# Shaping a minibinder against microsomal glutathione S-transferase 1

The starting design was a 90-residue minibinder that laid its first two helices against a largely helical face of the target, microsomal glutathione S-transferase 1. Nothing was measured experimentally: all structures and binding effects here are computational predictions.

Target sequence: MADLTELMKNEVFMAFASYATIVLSKMMFMSTATAFYRLTRKVFANPEDCSSFGKGENAKKYLRTDERVERVRRAHLNDLENIVPFLGIGLLYSLSGPDLSTAILHFRLFVGARIYHTIAYLTPLPQPNRGLAFFLGYGVTLSMAYRLLKSRLYL

Starting binder sequence: GKLPTVIMHGIMQLFFLFPYLEGKNGAKITEAAIAKALAAKSVDEVAEIIKDGADELAADSTEYSDSDKKAAVESVKESVDAMVEAVKAQ

This is the structural model for those sequences.
Amino acid sequence: MADLTELMKNEVFMAFASYATIVLSKMMFMSTATAFYRLTRKVFANPEDCSSFGKGENAKKYLRTDERVERVRRAHLNDLENIVPFLGIGLLYSLSGPDLSTAILHFRLFVGARIYHTIAYLTPLPQPNRGLAFFLGYGVTLSMAYRLLKSRLYL
Amino acid sequence: GKLPTVIMHGIMQLFFLFPYLEGKNGAKITEAAIAKALAAKSVDEVAEIIKDGADELAADSTEYSDSDKKAAVESVKESVDAMVEAVKAQ
């Protein structure tokens, strides 16, 4: 069991922690953006949220969808699908003793790919910008998984 | 657009090439090529940068025969040229 003090001396782990913090903060921004757009565009998914902006049947008009809100929500779901595996596999990879330069390349590419994926999704940019950003991040995560399976697992 | 598409495709080509060639400096060479590609102004410039990066990775490799290195590098160069051709045809 790694002592926390010893983990903080591990350069690869500290690099992972830095990039994980960046990408988790980026993902938390998606929640903030959703709430901001719902309030400013008066677009709510739940009846109880509408009552602050009207009474009775007048409040029902705010129970609706907005393409910009739904686009942020779809991008946020895609973040959950891709960042969670990165956190798990990336943590294990960072502790498996990889070369520092190789590990940093993986972490930087993943974070950069996810940031660009959000830009491509929310702008929106034409395809294949979003698709390639997804595949780059996904491929980086699989590369770490492959390296773990090749060298460290009891299979 | 078209420029980021070629950049990302080229990054993917180098990212999966460097571990195959098993050179000591593969990650550093790849990162340097990515930095140059991000600063590039045209799809043709990106293609040249990626091809030069593939050659540098091959030269850094001590684990493969010259024919194996040539085949891997040529495959990357062909793929980059195909992507540039595809985006120009759009």

Along the binder's first helix, T5 and M8 lay near target P128, Y116 and L132, followed by I11, M12, F15, F16 and F18 on a mostly nonpolar surface. On the second helix, A27, K28 and T30 sat by target S101, T102 and L105, and E31 formed a salt bridge with target R108.

Each mutant carried a single mutation and was compared with the incumbent, the best design up to that point. Mutated positions always belong to the binder.

## The middle and end of the first helix

The first mutant, F15L, changed a ring that rested against target L105, H106, L109, V140 and S143. Predicted affinity dropped sharply, and the starting design remained the incumbent. The mutant could not be placed on the target with confidence, so its contacts were unknown. Leucine is hydrophobic too, but it probably lacked the reach and flat face needed to span this patch.

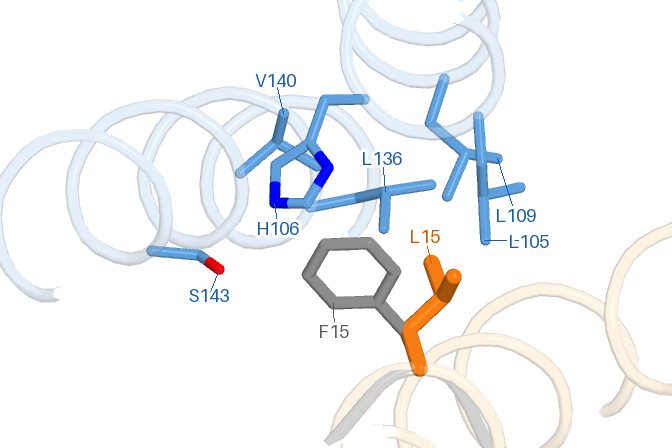
F15L, with the mutant laid onto the starting pose near target L105, H106, L109, V140 and S143; close-ups show the old side chain in gray, the new in orange and target residues in blue. Throughout, dashed lines are the polar contacts of just the one model drawn; the description keeps to bonds found in a majority of the models.

P19N replaced a proline that only grazed target R147. This mutant was predicted to bind far more readily and became the incumbent. N19 hydrogen-bonded to target S143 and R147. Elsewhere, binder T5 gained a hydrogen bond to target N129, H9 met target L132 and F18 met target H106, while F15 left target L105 and F16 left target G139. Giving a polar patch a polar partner was the likely benefit, although removing proline may also have let the helix settle differently.

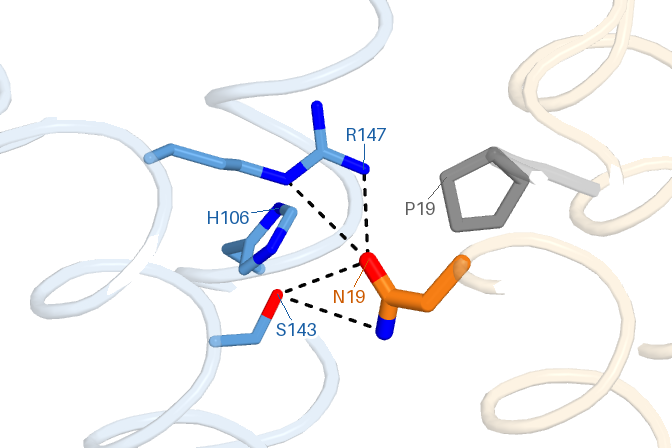
P19N beside target H106, S143 and R147.

## The first helix along target L132 and L136

M8R altered a methionine lying against target Y116, L132 and A133. Its affinity was estimated to be far lower than the incumbent's, and M8 stayed. Arginine still touched Y116 and L132 but missed A133, and binder H9 lost its contact with L132. Its long stem can imitate methionine, but its charged tip was probably costly in such nonpolar surroundings.

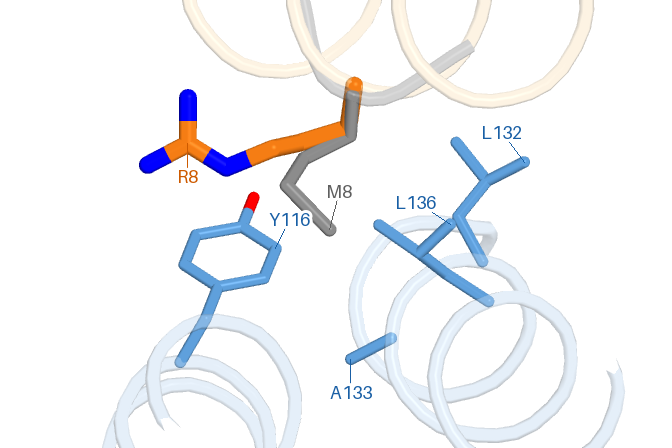
M8R among target Y116, L132, A133 and L136.

One helical turn along, M12V changed a methionine that by then touched target L132. Predicted affinity rose, and the mutant took over as incumbent. V12 lay against target F135 and L136, and binder F16 also reached F135. A compact, branched side chain may have fitted between the helices more neatly than flexible methionine, with less motion to give up on binding.

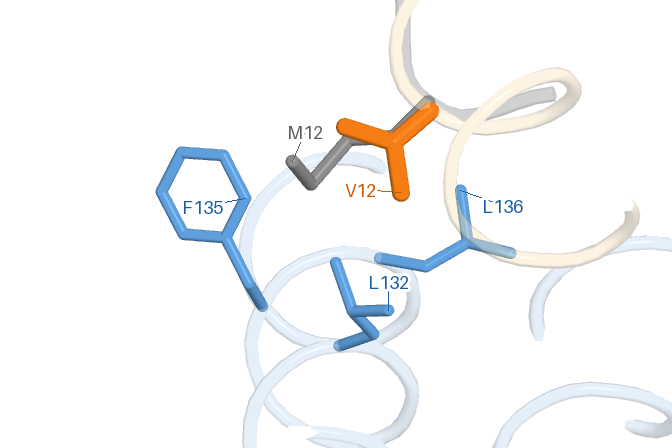
M12V with target L132, F135 and L136.

V12I then added a carbon to the valine that contacted target F135 and L136. Computed affinity was essentially level, so V12 was kept. Isoleucine held those contacts and added L132; binder M8 gained target L136, while H9 lost L132. The site seemed to accept either branched residue, and a wider set of contacts brought no evident advantage.

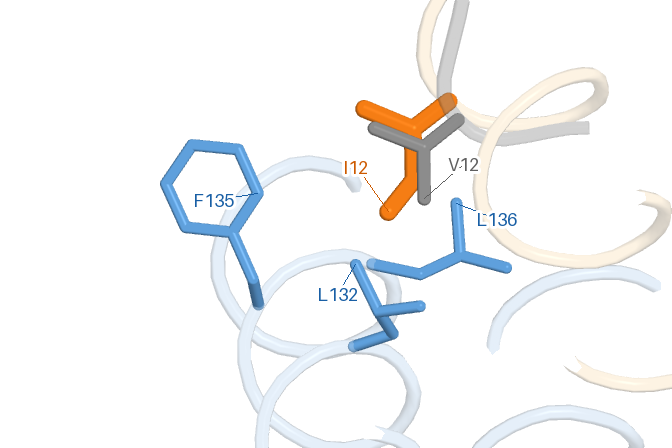
V12I with target L132, F135 and L136.

## The second helix at target R108

E31Y replaced a glutamate that both leaned on target R108 and formed a salt bridge with it. The mutant was expected to bind less readily than the incumbent and was set aside. Tyrosine lay against R108 and L105, but being uncharged it could not keep the salt bridge. The added nonpolar contact apparently did not repay that loss.

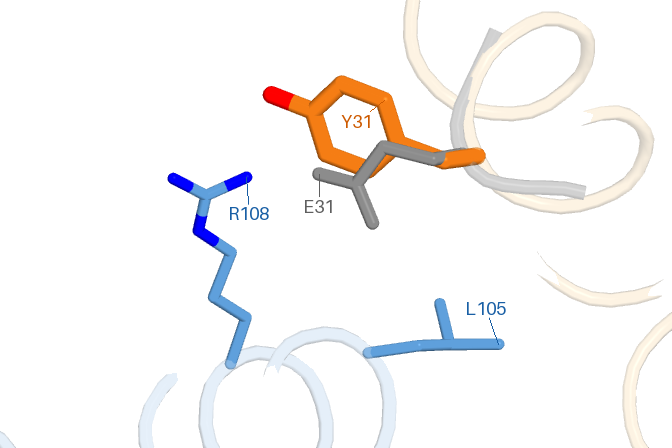
E31Y near target L105 and R108.

## The core of the first helix

F15L came up again, now in a binder carrying P19N and M12V, where the ring touched target H106, L109, L136, V140 and S143. Estimated affinity was far below the incumbent's, and F15 was retained. Once more, no reliable pose emerged. The same result in two backgrounds suggested that the ring was an anchor whose loss the newer contacts could not cover.

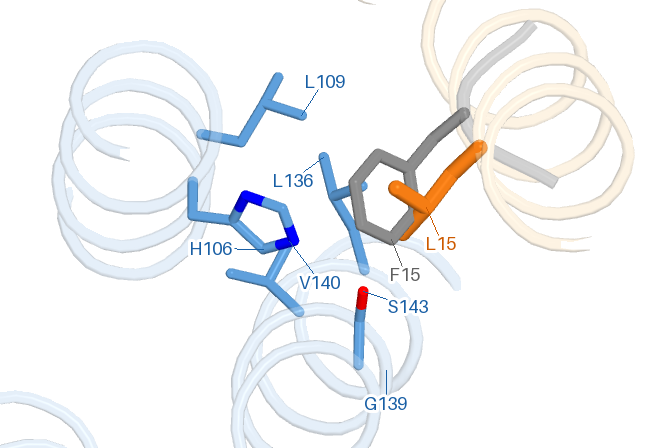
F15L with target H106, L109, L136, G139, V140 and S143.

Next door, F16P exchanged a phenylalanine resting on target F135 for proline. Modelled affinity rose, making this the incumbent, with P19N and M12V carried along. P16 had no lasting contact with the target. Binder V12 moved from target F135 to L132, and T5 packed against target N129. These contacts did not readily explain the gain. Proline usually disturbs a helix and might have adjusted how this one sat, but that remained a guess.

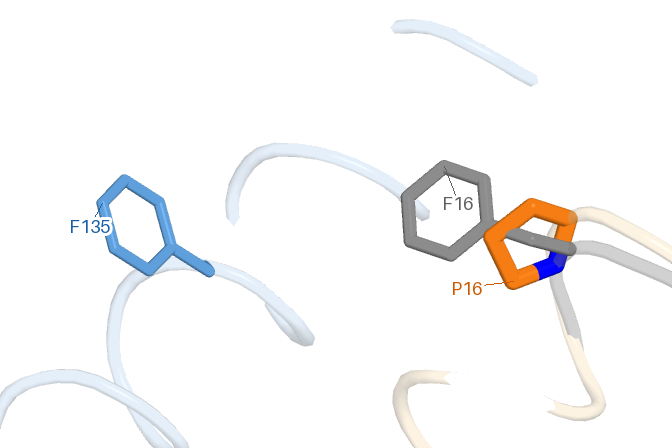
F16P beside target F135.

I11M changed an isoleucine in contact with target L136. Predicted affinity barely moved, and the incumbent kept I11. Methionine touched the same leucine, suggesting that either a branched or an unbranched hydrophobic side chain could do this job.

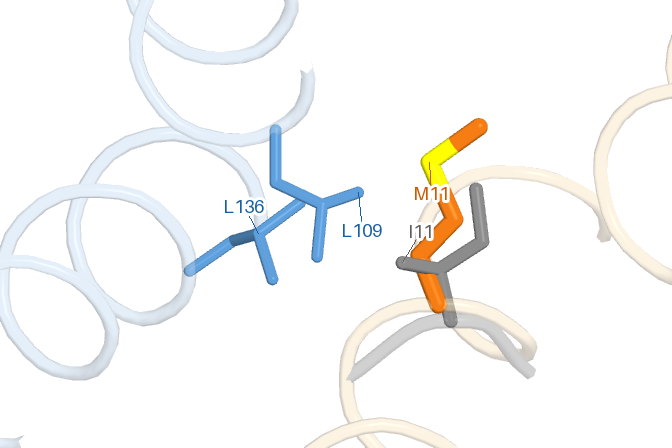
I11M near target L109 and L136.

## The second helix and the loop before it

E31D shortened the glutamate that paired with target R108, while keeping its charge. The mutant was predicted to bind far less readily and was not carried forward. D31 made no stable target contact, the binder's pose shifted, and the contacts of binder H9 with target L132 and F18 with target H106 disappeared. Aspartate was probably too short to reach R108 from the earlier pose. Together with E31Y, this implied that position 31 needed both negative charge and length.

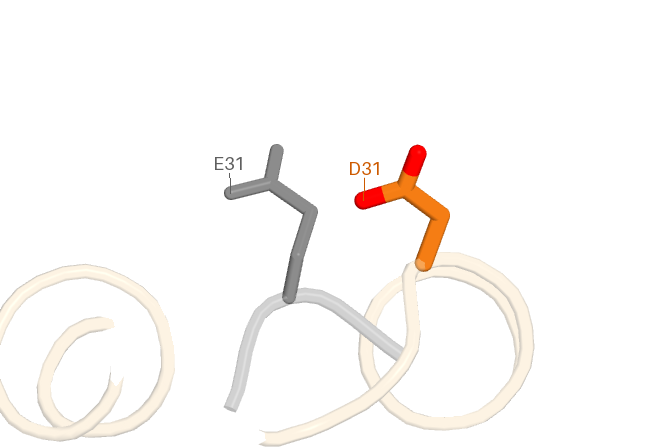
E31D, with the earlier binder laid onto the new pose and no target residue near enough to be drawn.

A27L enlarged an alanine that sat against target S101 and T102. Its estimated affinity was much lower than the incumbent's, so A27 remained. Leucine kept those contacts and reached target L105, but other binder residues lost theirs: F18 with H106, K28 with S101 and T30 with L105. The extra bulk probably propped the second helix away from the surface.

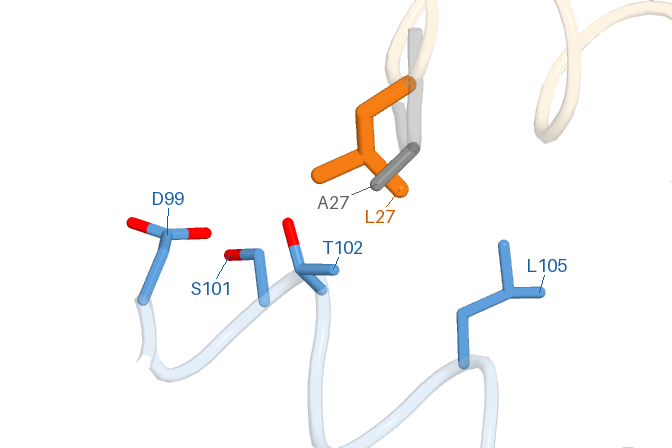
A27L with target D99, S101, T102 and L105.

In the loop between the helices, E22A removed a glutamate that formed a salt bridge with target K150. Predicted affinity held steady, and the incumbent was unchanged. Alanine made no persistent contact, so the bridge appeared dispensable, unlike the one at E31. A charge pair on a loop may contribute little when water can satisfy both partners nearly as well.

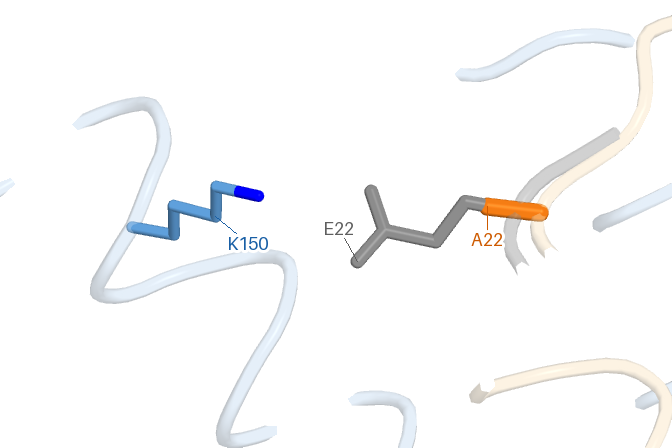
E22A near target K150.

A27V put a more modest enlargement on the alanine facing target S101 and T102. Computed affinity went down, and alanine was kept. Valine retained those contacts and added L105, while binder K28 lost target S101. The penalty was milder than with leucine, as would be expected if crowding grew with side-chain size.

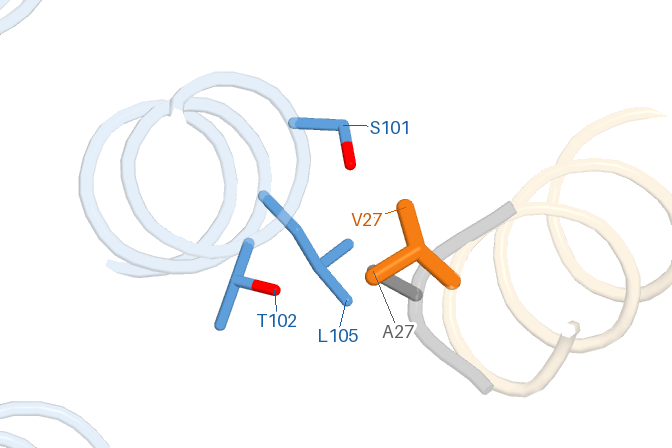
A27V with target S101, T102 and L105.

## The first helix around target H106 and S143

N19D gave a negative charge to the position where asparagine hydrogen-bonded to target S143 and R147. The mutant was predicted to bind about as readily as the incumbent, which kept N19. Aspartate preserved the hydrogen bond to S143 and formed a salt bridge with R147, while binder K28 lost target S101. A short polar group able to engage both partners seemed sufficient; the attraction of a full charge may have been offset by the cost of shedding water.

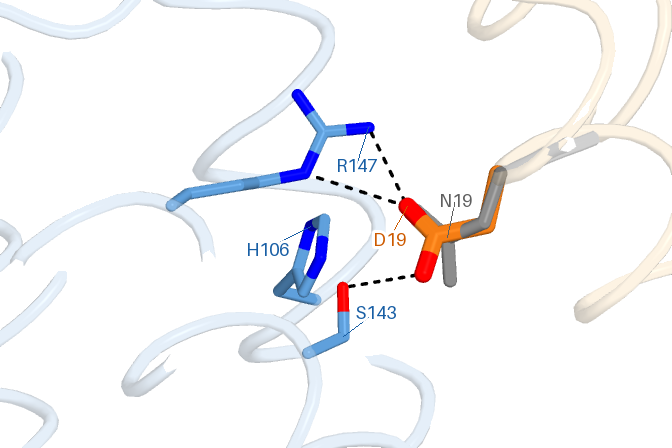
N19D beside target H106, S143 and R147.

F15Y added a hydroxyl to the ring lying against target H106, L109, V140 and S143. Estimated affinity was close to the incumbent's, and F15 stayed. Tyrosine kept those contacts, added L136 and hydrogen-bonded to H106 and S143. The new bonds perhaps only paid for burying the hydroxyl. Set beside F15L, this pointed to the aromatic ring as the feature that mattered.

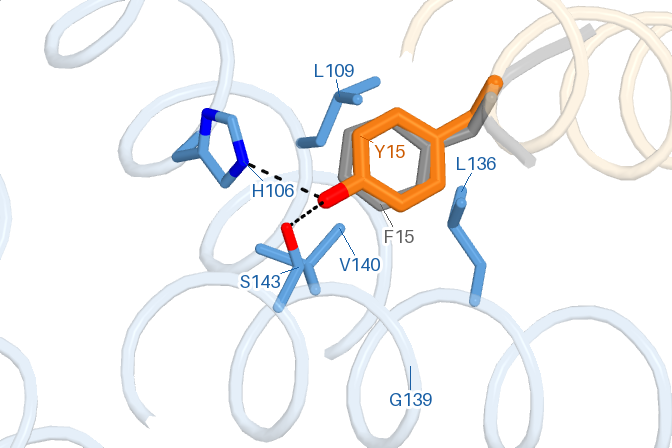
F15Y among target H106, L109, L136, G139, V140 and S143.

F18W enlarged the ring that rested on target L105 and H106. Predicted affinity fell, and the incumbent kept F18. Tryptophan held those contacts and extended to target T102, but binder A27 lost T102 and K28 lost target S101. The larger ring probably intruded where the second helix needed to approach the target.

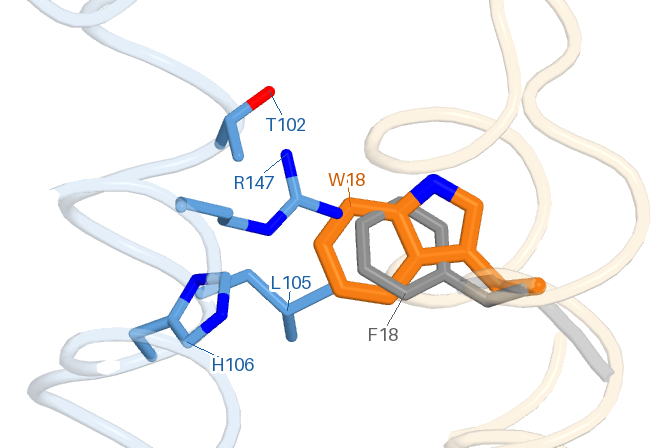
F18W with target T102, L105, H106 and R147.

## The whole interface

The best design overall carried P19N, M12V and F16P. It was predicted to bind far better than the starting design, and its interface was modelled with confidence.

Final binder sequence: GKLPTVIMHGIVQLFPLFNYLEGKNGAKITEAAIAKALAAKSVDEVAEIIKDGADELAADSTEYSDSDKKAAVESVKESVDAMVEAVKAQ

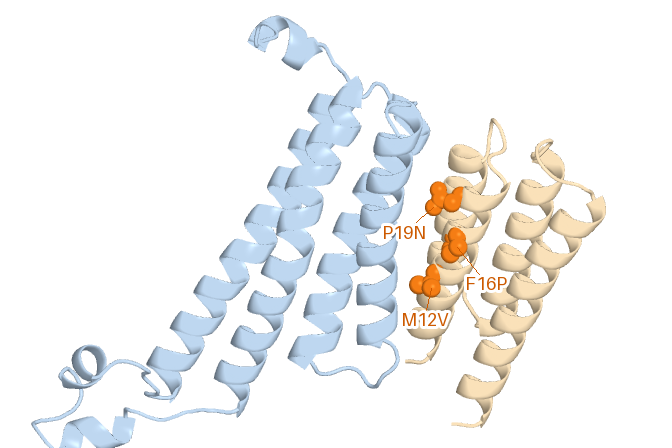
The final complex, with the target in pale blue, the binder in pale orange and the side chains changed by M12V, F16P and P19N as orange spheres.

The predictions favored a nonpolar stripe along the binder's first helix, anchored by phenylalanine or tyrosine at position 15 against target H106, L109, V140 and S143. Around target L132 and L136, they favored methionine over arginine at 8 and valine or isoleucine over methionine at 12, while 11 accepted isoleucine or methionine. Proline did better than phenylalanine at 16, for reasons that stayed unclear.

The polar interactions that appeared to matter came from asparagine or aspartate at binder position 19, facing target S143 and R147, and from glutamate at 31, reaching target R108. The loop's salt bridge to target K150 seemed optional. Near target S101, T102 and L105, the predictions favored a close fit, with alanine at 27 and phenylalanine at 18. They argued against adding bulk at those positions, placing a positive charge at 8, losing the ring at 15, or shortening or neutralizing the acid at 31.